Researcher: The target is an anti-anti-sigma factor from Actinoplanes, possibly a single domain of it.

Target sequence: MPGSRLHVRSRHTWIGGFRIAVVQVSGDVDADGVQVLRAALLHALGRDAVVRCDLSGVGFFGAAGANTLAAAGLQAVEAGRRLELCGVHGVTRRVLVIAGLDRVLPIVE

Starting nanobody, numbered sequentially along the chain: DVQLVESGGGLVQPGGSLRLSCAASESISDTPISAWYRQGPGEQRELVAVILLGGFTYYADSVKGRFTISRDNAKNMVYLLMSNLRPEDTAVYYCNRNMQPPWGQGTQVTVSS

In silico complex, binder last:
Amino acid sequence: MPGSRLHVRSRHTWIGGFRIAVVQVSGDVDADGVQVLRAALLHALGRDAVVRCDLSGVGFFGAAGANTLAAAGLQAVEAGRRLELCGVHGVTRRVLVIAGLDRVLPIVE
Amino acid sequence: DVQLVESGGGLVQPGGSLRLSCAASESISDTPISAWYRQGPGEQRELVAVILLGGFTYYADSVKGRFTISRDNAKNMVYLLMSNLRPEDTAVYYCNRNMQPPWGQGTQVTVSS
Repeated sequence: MPGSRLHVRSRHTWIGGFRIAVVQVSGDVDADGVQVLRAALLHALGRDAVVRCDLSGVGFFGAAGANTLAAAGLQAVEAGRRLELCGVHGVTRRVLVIAGLDRVLPIVE
Repeated sequence: DVQLVESGGGLVQPGGSLRLSCAASESISDTPISAWYRQGPGEQRELVAVILLGGFTYYADSVKGRFTISRDNAKNMVYLLMSNLRPEDTAVYYCNRNMQPPWGQGTQVTVSS
């Protein structure tokens, strides 16, 4: 069965007067769609000091997703910016743990 | 304090190969992320390759199919095998672990005829 098409939406939220870009992800994060996620994260990291990637709407999440988050996190550090994750659940959490990313990317909430 | 030492750079002709090495002062067997970056003359530092726990790998589009990142936990080494080198690969190459910013001196790769 084909998975859900990956959709990415960006918004802002404010915490204590500090603006955070939120990149909300829904559908399947696989090799076919992951470039959309990469582009959205890099765009937000070019504009905002803190970017939060909301994974709450993700169904499938595998190696392509983990690699994309790792690469975006490394690029955030290079740019002096911060990438955080939220909405980390079931399968997404298990893949992040297998990749070790739960130990190096901030997971909030 | 973890120290990383890059080596293996040099002058090569277009189409040549080099293997870069990154020696770590502490064990890398439990290191979630190891990465290679490069910075060419007048350019911003760019991510080249990543290897995660579990063997997951990522490559920048510009090097995909030509470069291979690997790790040897027993030797505390991370490698970047570069094949079919082009003049645009000329840069100082840096390794990094765990998204931590200590940058060494890097190793210079120059691709020129």

Where is the site?

Modeller: On a mostly helical face, where the target's Ala70, Leu74, Ala99, Leu101 and Val104 offer nonpolar surface, alongside the charged Arg38, Glu78 and Arg103. All structures and binding effects here are computed, and none is measured.

Researcher: Assume Y58I is introduced in the nanobody's CDR2. Is binding predicted to drop?

Modeller: No, it is predicted to stay about level. Tyr58 rests against the target's Asn67 and Ala71, while isoleucine keeps only Asn67, apparently at little cost. The starting design remains the current lead.

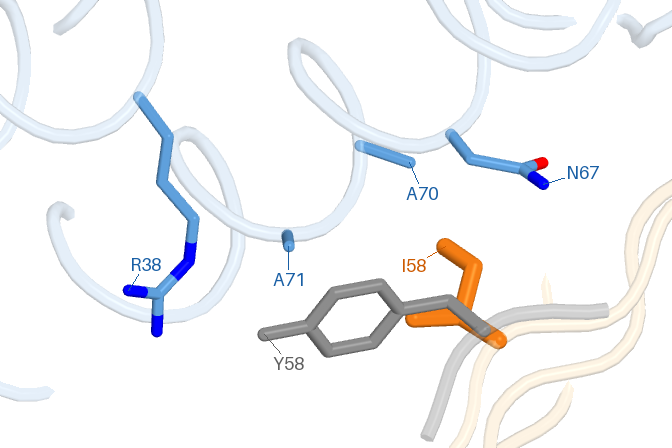
Y58I near Arg38, Asn67 and Ala71, with the old side chain gray, the new one orange and target residues blue. In every panel, a dashed line is a polar contact in that particular model; some don't hold up in repeat predictions, and the text doesn't count them.

Researcher: Will T57H, next door, let the binder engage the target more strongly?

Modeller: Yes, more strongly in the prediction, and it becomes the current lead. Both residues hydrogen-bond through their backbone to the target's Asn67, so that contact doesn't explain the gain.

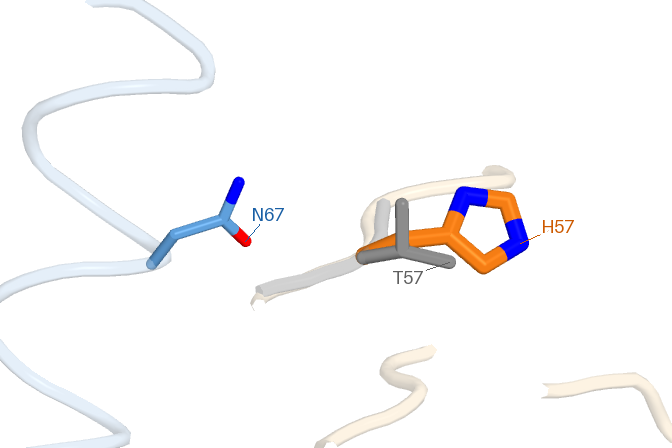
T57H beside the target's Asn67.

Researcher: Relative to that lead, is the Y58N variant a tighter or a looser binder?

Modeller: Far looser, by prediction, with no reliable docking. In this lead Tyr58 hydrogen-bonds to the target's Arg38 besides touching Asn67 and Ala71. Since isoleucine was tolerated earlier, asparagine probably lacks the nonpolar bulk needed here.

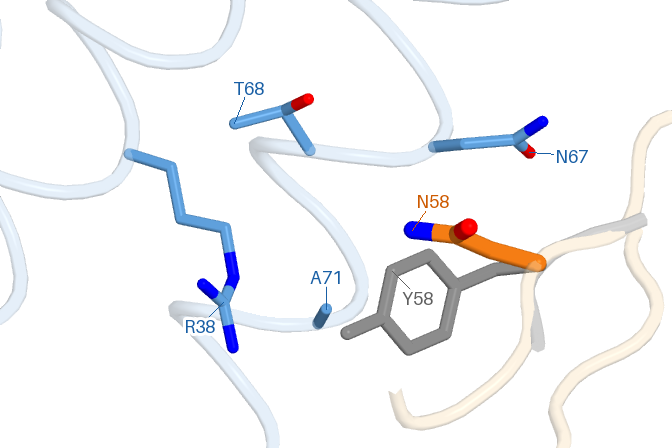
Y58N near the target's Arg38, Asn67 and Ala71.

Researcher: Is the M99N variant, in CDR3, a stronger binder than the current lead?

Modeller: No, it is predicted to be much weaker, and its placement is uncertain. The binder's Met99 lies against the target's Ala70, Gly73, Leu74, Val104 and Leu105, a greasy patch that likely suits a short amide poorly.

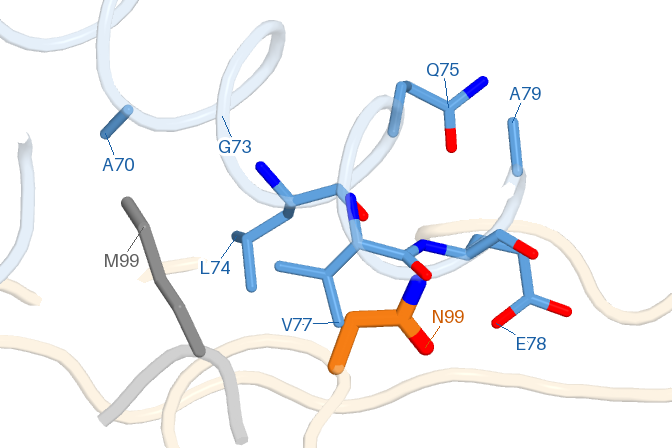
M99N, laid onto the earlier design's pose, near the target's Gly73, Leu74 and Val77.

Researcher: Suppose H57R goes into CDR2. Is binding predicted to drop?

Modeller: Yes, it is. The backbone bond to the target's Asn67 survives, but the binder's Ala35 and Tyr37 lose their hold on Leu74. Arginine may shift how the nanobody sits.

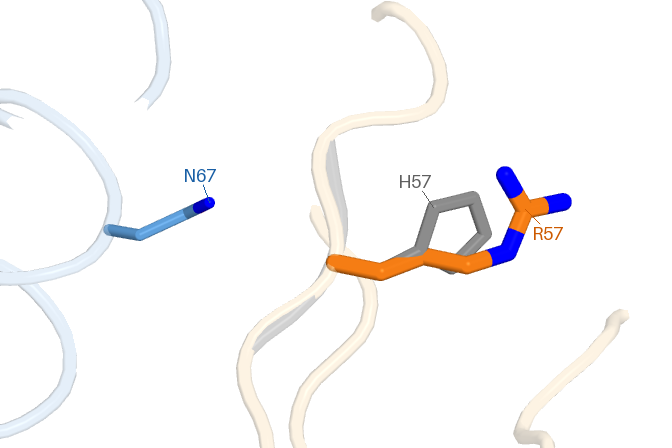
H57R beside the target's Asn67.

Researcher: Will M99V let CDR3 engage the target more strongly?

Modeller: No, far less strongly in the model, with no dependable binding position. Valine is nonpolar but short and branched, so it probably cannot span the target's Ala70 to Leu105 as methionine does.

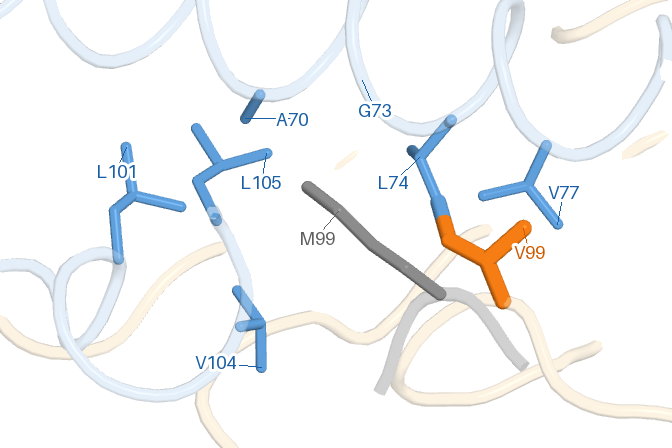
M99V facing the target's Ala70, Leu74, Val104 and Leu105.

Researcher: Is the L52M variant, in CDR2, tighter or looser than the current lead?

Modeller: Much tighter, as predicted, and it takes over as the current lead. Methionine keeps leucine's contacts with the target's Ala70, Ala99 and Leu101 and adds Asn67. Its longer, flexible chain plausibly fills this space better.

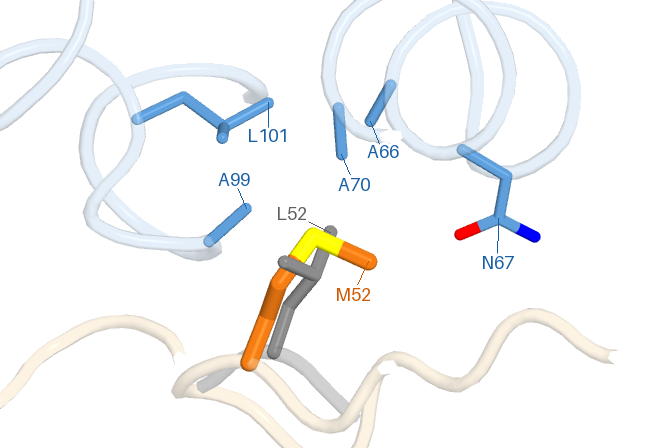
L52M among the target's Asn67, Ala70, Ala99 and Leu101.

Researcher: Is T31I/I33L/G54H, spanning CDR1 and CDR2, a stronger binder than that lead?

Modeller: Yes, it is predicted to be stronger, and all three substitutions carry forward. Position 31 has no steady target contact either way, and Leu33 meets the target's Leu74 and Val104 as isoleucine did. Gly54 only grazes the target's Ile98, whereas histidine leans on it and hydrogen-bonds to its backbone. The binder's Tyr58 loses Asn67. This variant alone cannot apportion the credit.

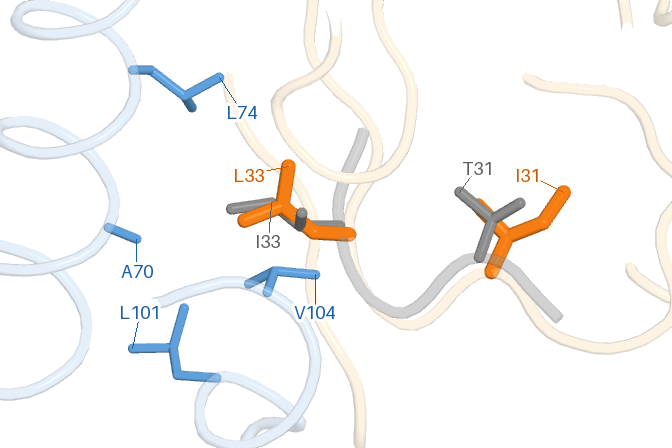
I33L and T31I, with the target's Leu74, Leu101 and Val104.

Researcher: Assume F56M is introduced in CDR2. Is binding predicted to drop?

Modeller: Yes, a drop is predicted. The Phe56 ring covers the target's Ala63, Ala66, Val95, Ile98 and Ala99. Methionine retains only Ala63 and Ala99, suggesting that a slim chain cannot replace a broad ring.

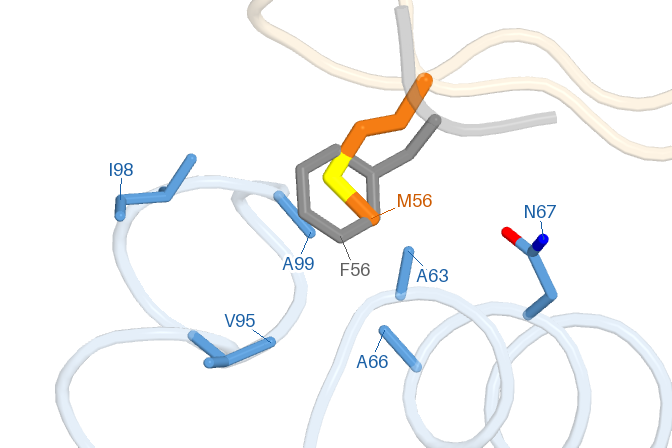
F56M near the target's Ala63, Ala66, Val95, Ile98 and Ala99.

Researcher: Will M52T let the binder engage the target more strongly?

Modeller: No, far less strongly by computation, with no trustworthy arrangement of the pair. Threonine is shorter and more polar than methionine or leucine, and probably leaves the space by the target's Ala70, Ala99 and Leu101 unfilled.

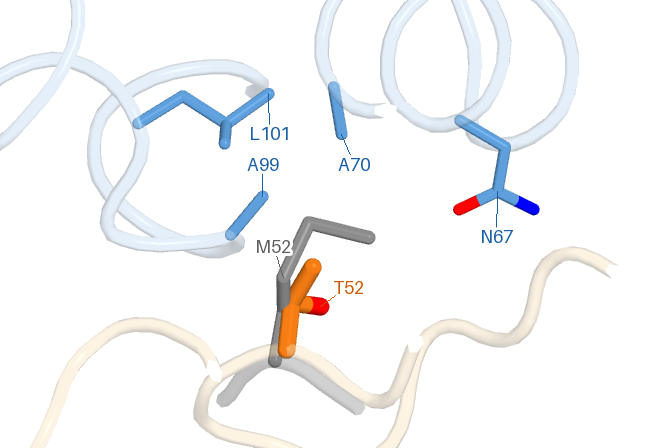
M52T near the target's Asn67, Ala70, Ala99 and Leu101.

Researcher: Is the neighbouring L53M variant tighter or looser?

Modeller: Neither; predicted affinity roughly matches the current lead, which keeps Leu53. Both residues touch the target's Ala99 and Gly100 and form a backbone-to-backbone hydrogen bond with Ala99, so the swap seems to change little.

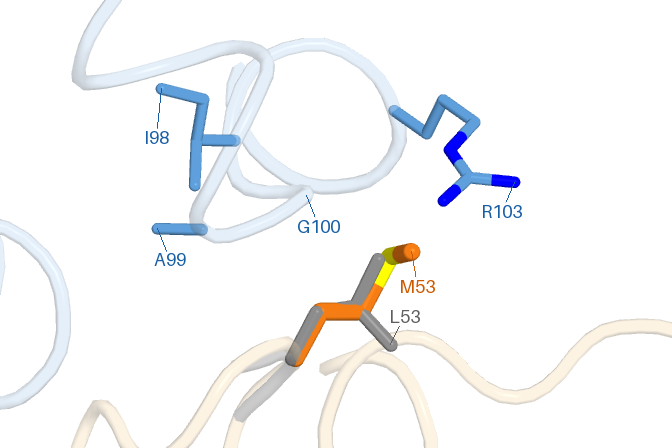
L53M beside the target's Ala99 and Gly100.

Researcher: Is the F56H variant a stronger binder than the current lead?

Modeller: No, it is expected to be far weaker. Histidine keeps the target's Ala63 and Ala99 but loses Ala66, Val95 and Ile98. Its smaller, polar ring is probably a poor match for this hydrocarbon surface.

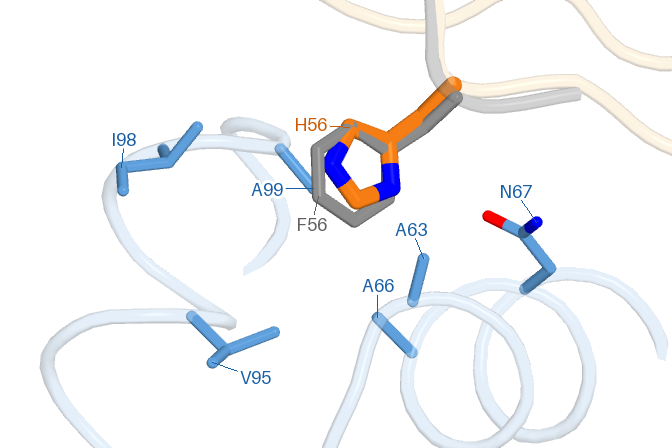
F56H near the target's Ala63, Ala66, Val95, Ile98 and Ala99.

Researcher: Suppose CDR3 takes M99D. Is binding predicted to drop?

Modeller: Yes, steeply, and no convincing complex emerges. Aspartate would put a charge where methionine meets the target's Leu74, Val104 and Leu105, and shedding its water there is likely costly.

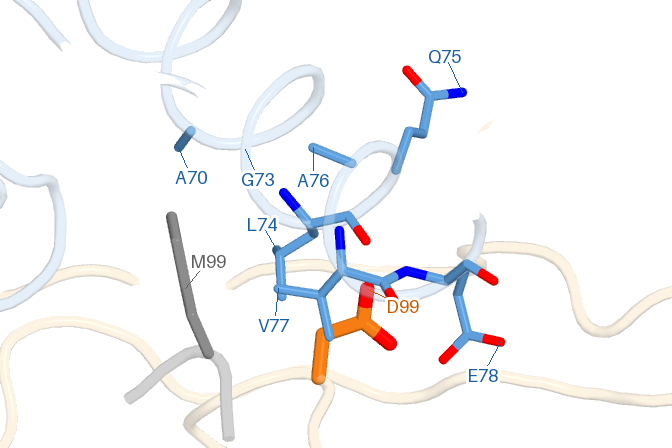
M99D, laid onto the earlier design's pose, near the target's Gly73, Leu74 and Val77.

Researcher: Will L53I/F56L/Y58F, all in CDR2, let the binder engage more strongly?

Modeller: No, much less strongly in the prediction, and the docking is unreliable. The substitutions alter branching beside the backbone bond to the target's Ala99, remove the ring over Val95 and Ile98, and delete the hydroxyl that can bond to Arg38. None can be blamed individually.

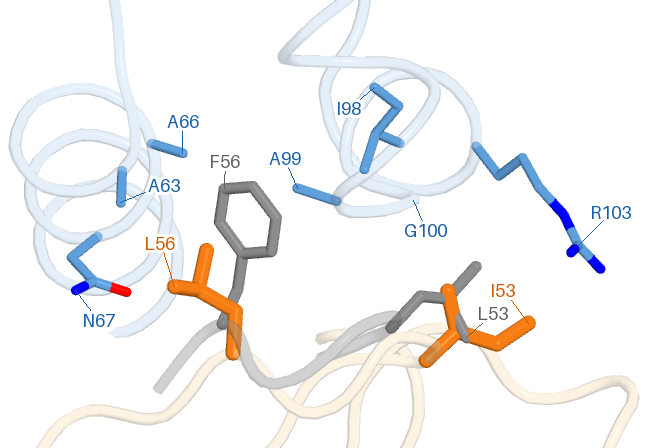
F56L and L53I near the target's Ala63, Ala66, Ile98, Ala99 and Gly100.

Researcher: Is the M99F variant tighter or looser than the current lead?

Modeller: Far looser, as modelled. Phenylalanine trades the target's Ala70 for Val77. Elsewhere the binder's Asp61 gains a salt bridge to Arg38, but Leu33 loses Val104, Ala35 loses Leu74, and Tyr37 loses its bond to the Leu74 backbone. The rigid ring may push neighbouring contacts apart.

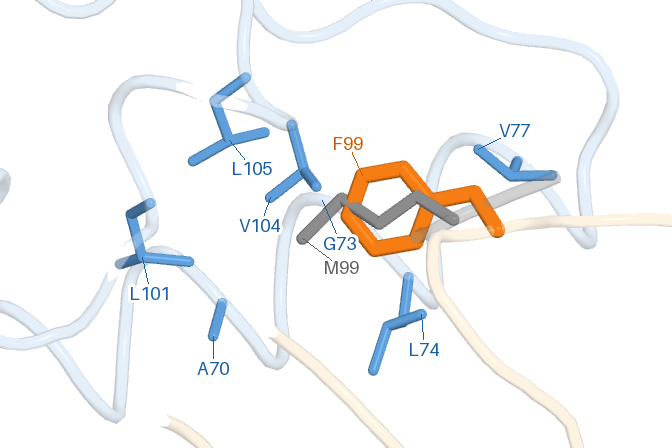
M99F among the target's Ala70, Leu74, Val77, Val104 and Leu105.

Researcher: Is the F56I variant a stronger binder?

Modeller: No, it is predicted to be much weaker. Isoleucine reaches only the target's Ile98 and Ala99. The binder's Tyr58 regains Asn67, but Asp30 loses its salt bridge to Arg103 and Leu33 loses Val104. Being nonpolar seems insufficient without the ring's breadth.

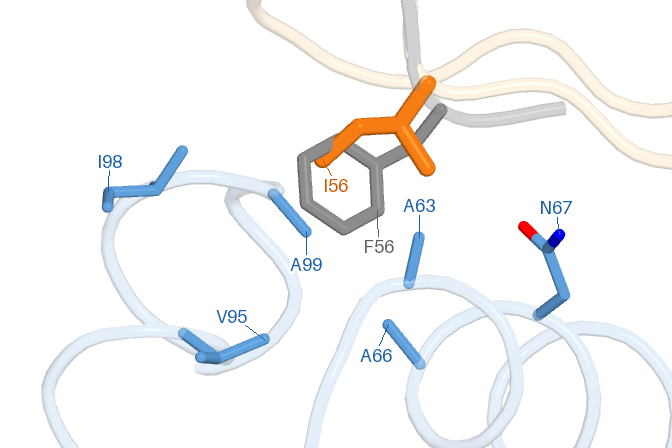
F56I near the target's Ala63, Ala66, Ile98 and Ala99.

Researcher: Assume H54G restores the original CDR2 glycine. Is binding predicted to drop?

Modeller: Yes, it is predicted to fall. Glycine hardly reaches the target's Ile98 and loses the hydrogen bond to its backbone, although the binder's Tyr58 recovers Asn67. This isolates His54 as a contributor in the earlier triple substitution.

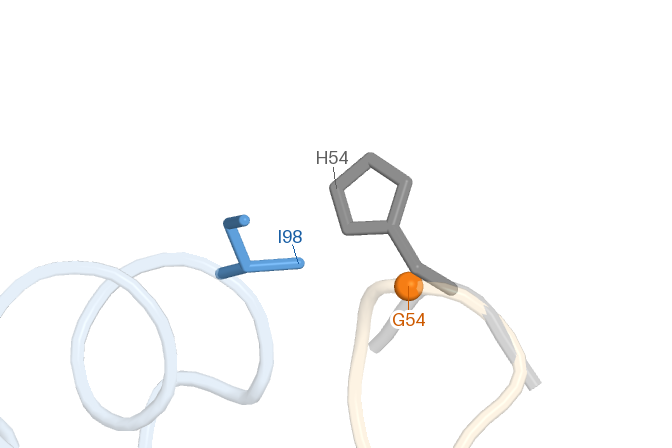
H54G beside the target's Ile98.

Researcher: Will L33N let CDR1 engage the target more strongly?

Modeller: No, far less strongly, according to the model. Leucine sits against the target's Leu74 and Val104, while asparagine merely brushes Leu101 and Val104. The binder's Pro32 picks up Val104, but that apparently cannot offset a polar group in a nonpolar spot.

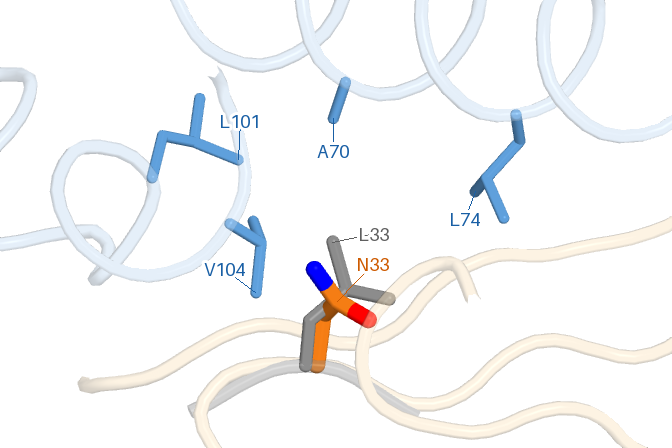
L33N near the target's Leu74, Leu101 and Val104.

Researcher: Which design comes out best overall?

Modeller: The one carrying T31I/I33L/L52M/G54H/T57H. It is predicted to bind far better than the start, with a confidently modelled interface.

Its sequence: DVQLVESGGGLVQPGGSLRLSCAASESISDIPLSAWYRQGPGEQRELVAVIMLHGFHYYADSVKGRFTISRDNAKNMVYLLMSNLRPEDTAVYYCNRNMQPPWGQGTQVTVSS

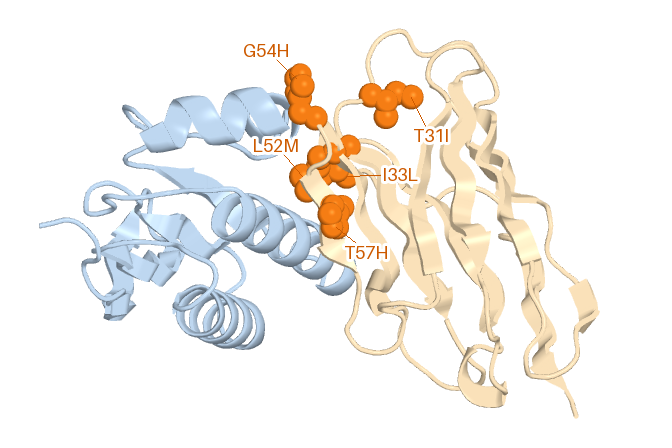
The whole final complex, target pale blue and binder pale orange, with side chains that differ from the start as orange spheres.

Researcher: What does this target want from a binder?

Modeller: The predictions favor nonpolar side chains of the right shape: methionine at binder position 99 against the target's Leu74, Val104 and Leu105, methionine at 52 by Ala70 and Leu101, and phenylalanine at 56 across Ala63, Val95 and Ile98. Position 33 suits leucine or isoleucine, 53 leucine or methionine, and 58 tyrosine, with isoleucine tolerated in the starting design.

They also favor histidine at 54, bonding to the target's Ile98 backbone, and at 57, for less clear reasons. The binder's Tyr37 bonds to the Leu74 backbone, and its Asp30 and Arg45 pair with Arg103 and Glu78, though these were never varied. The predictions argue against short polar residues at 33, 52, 58 and 99, glycine at 54, arginine at 57, and even the nonpolar replacements tried for Phe56 and Met99.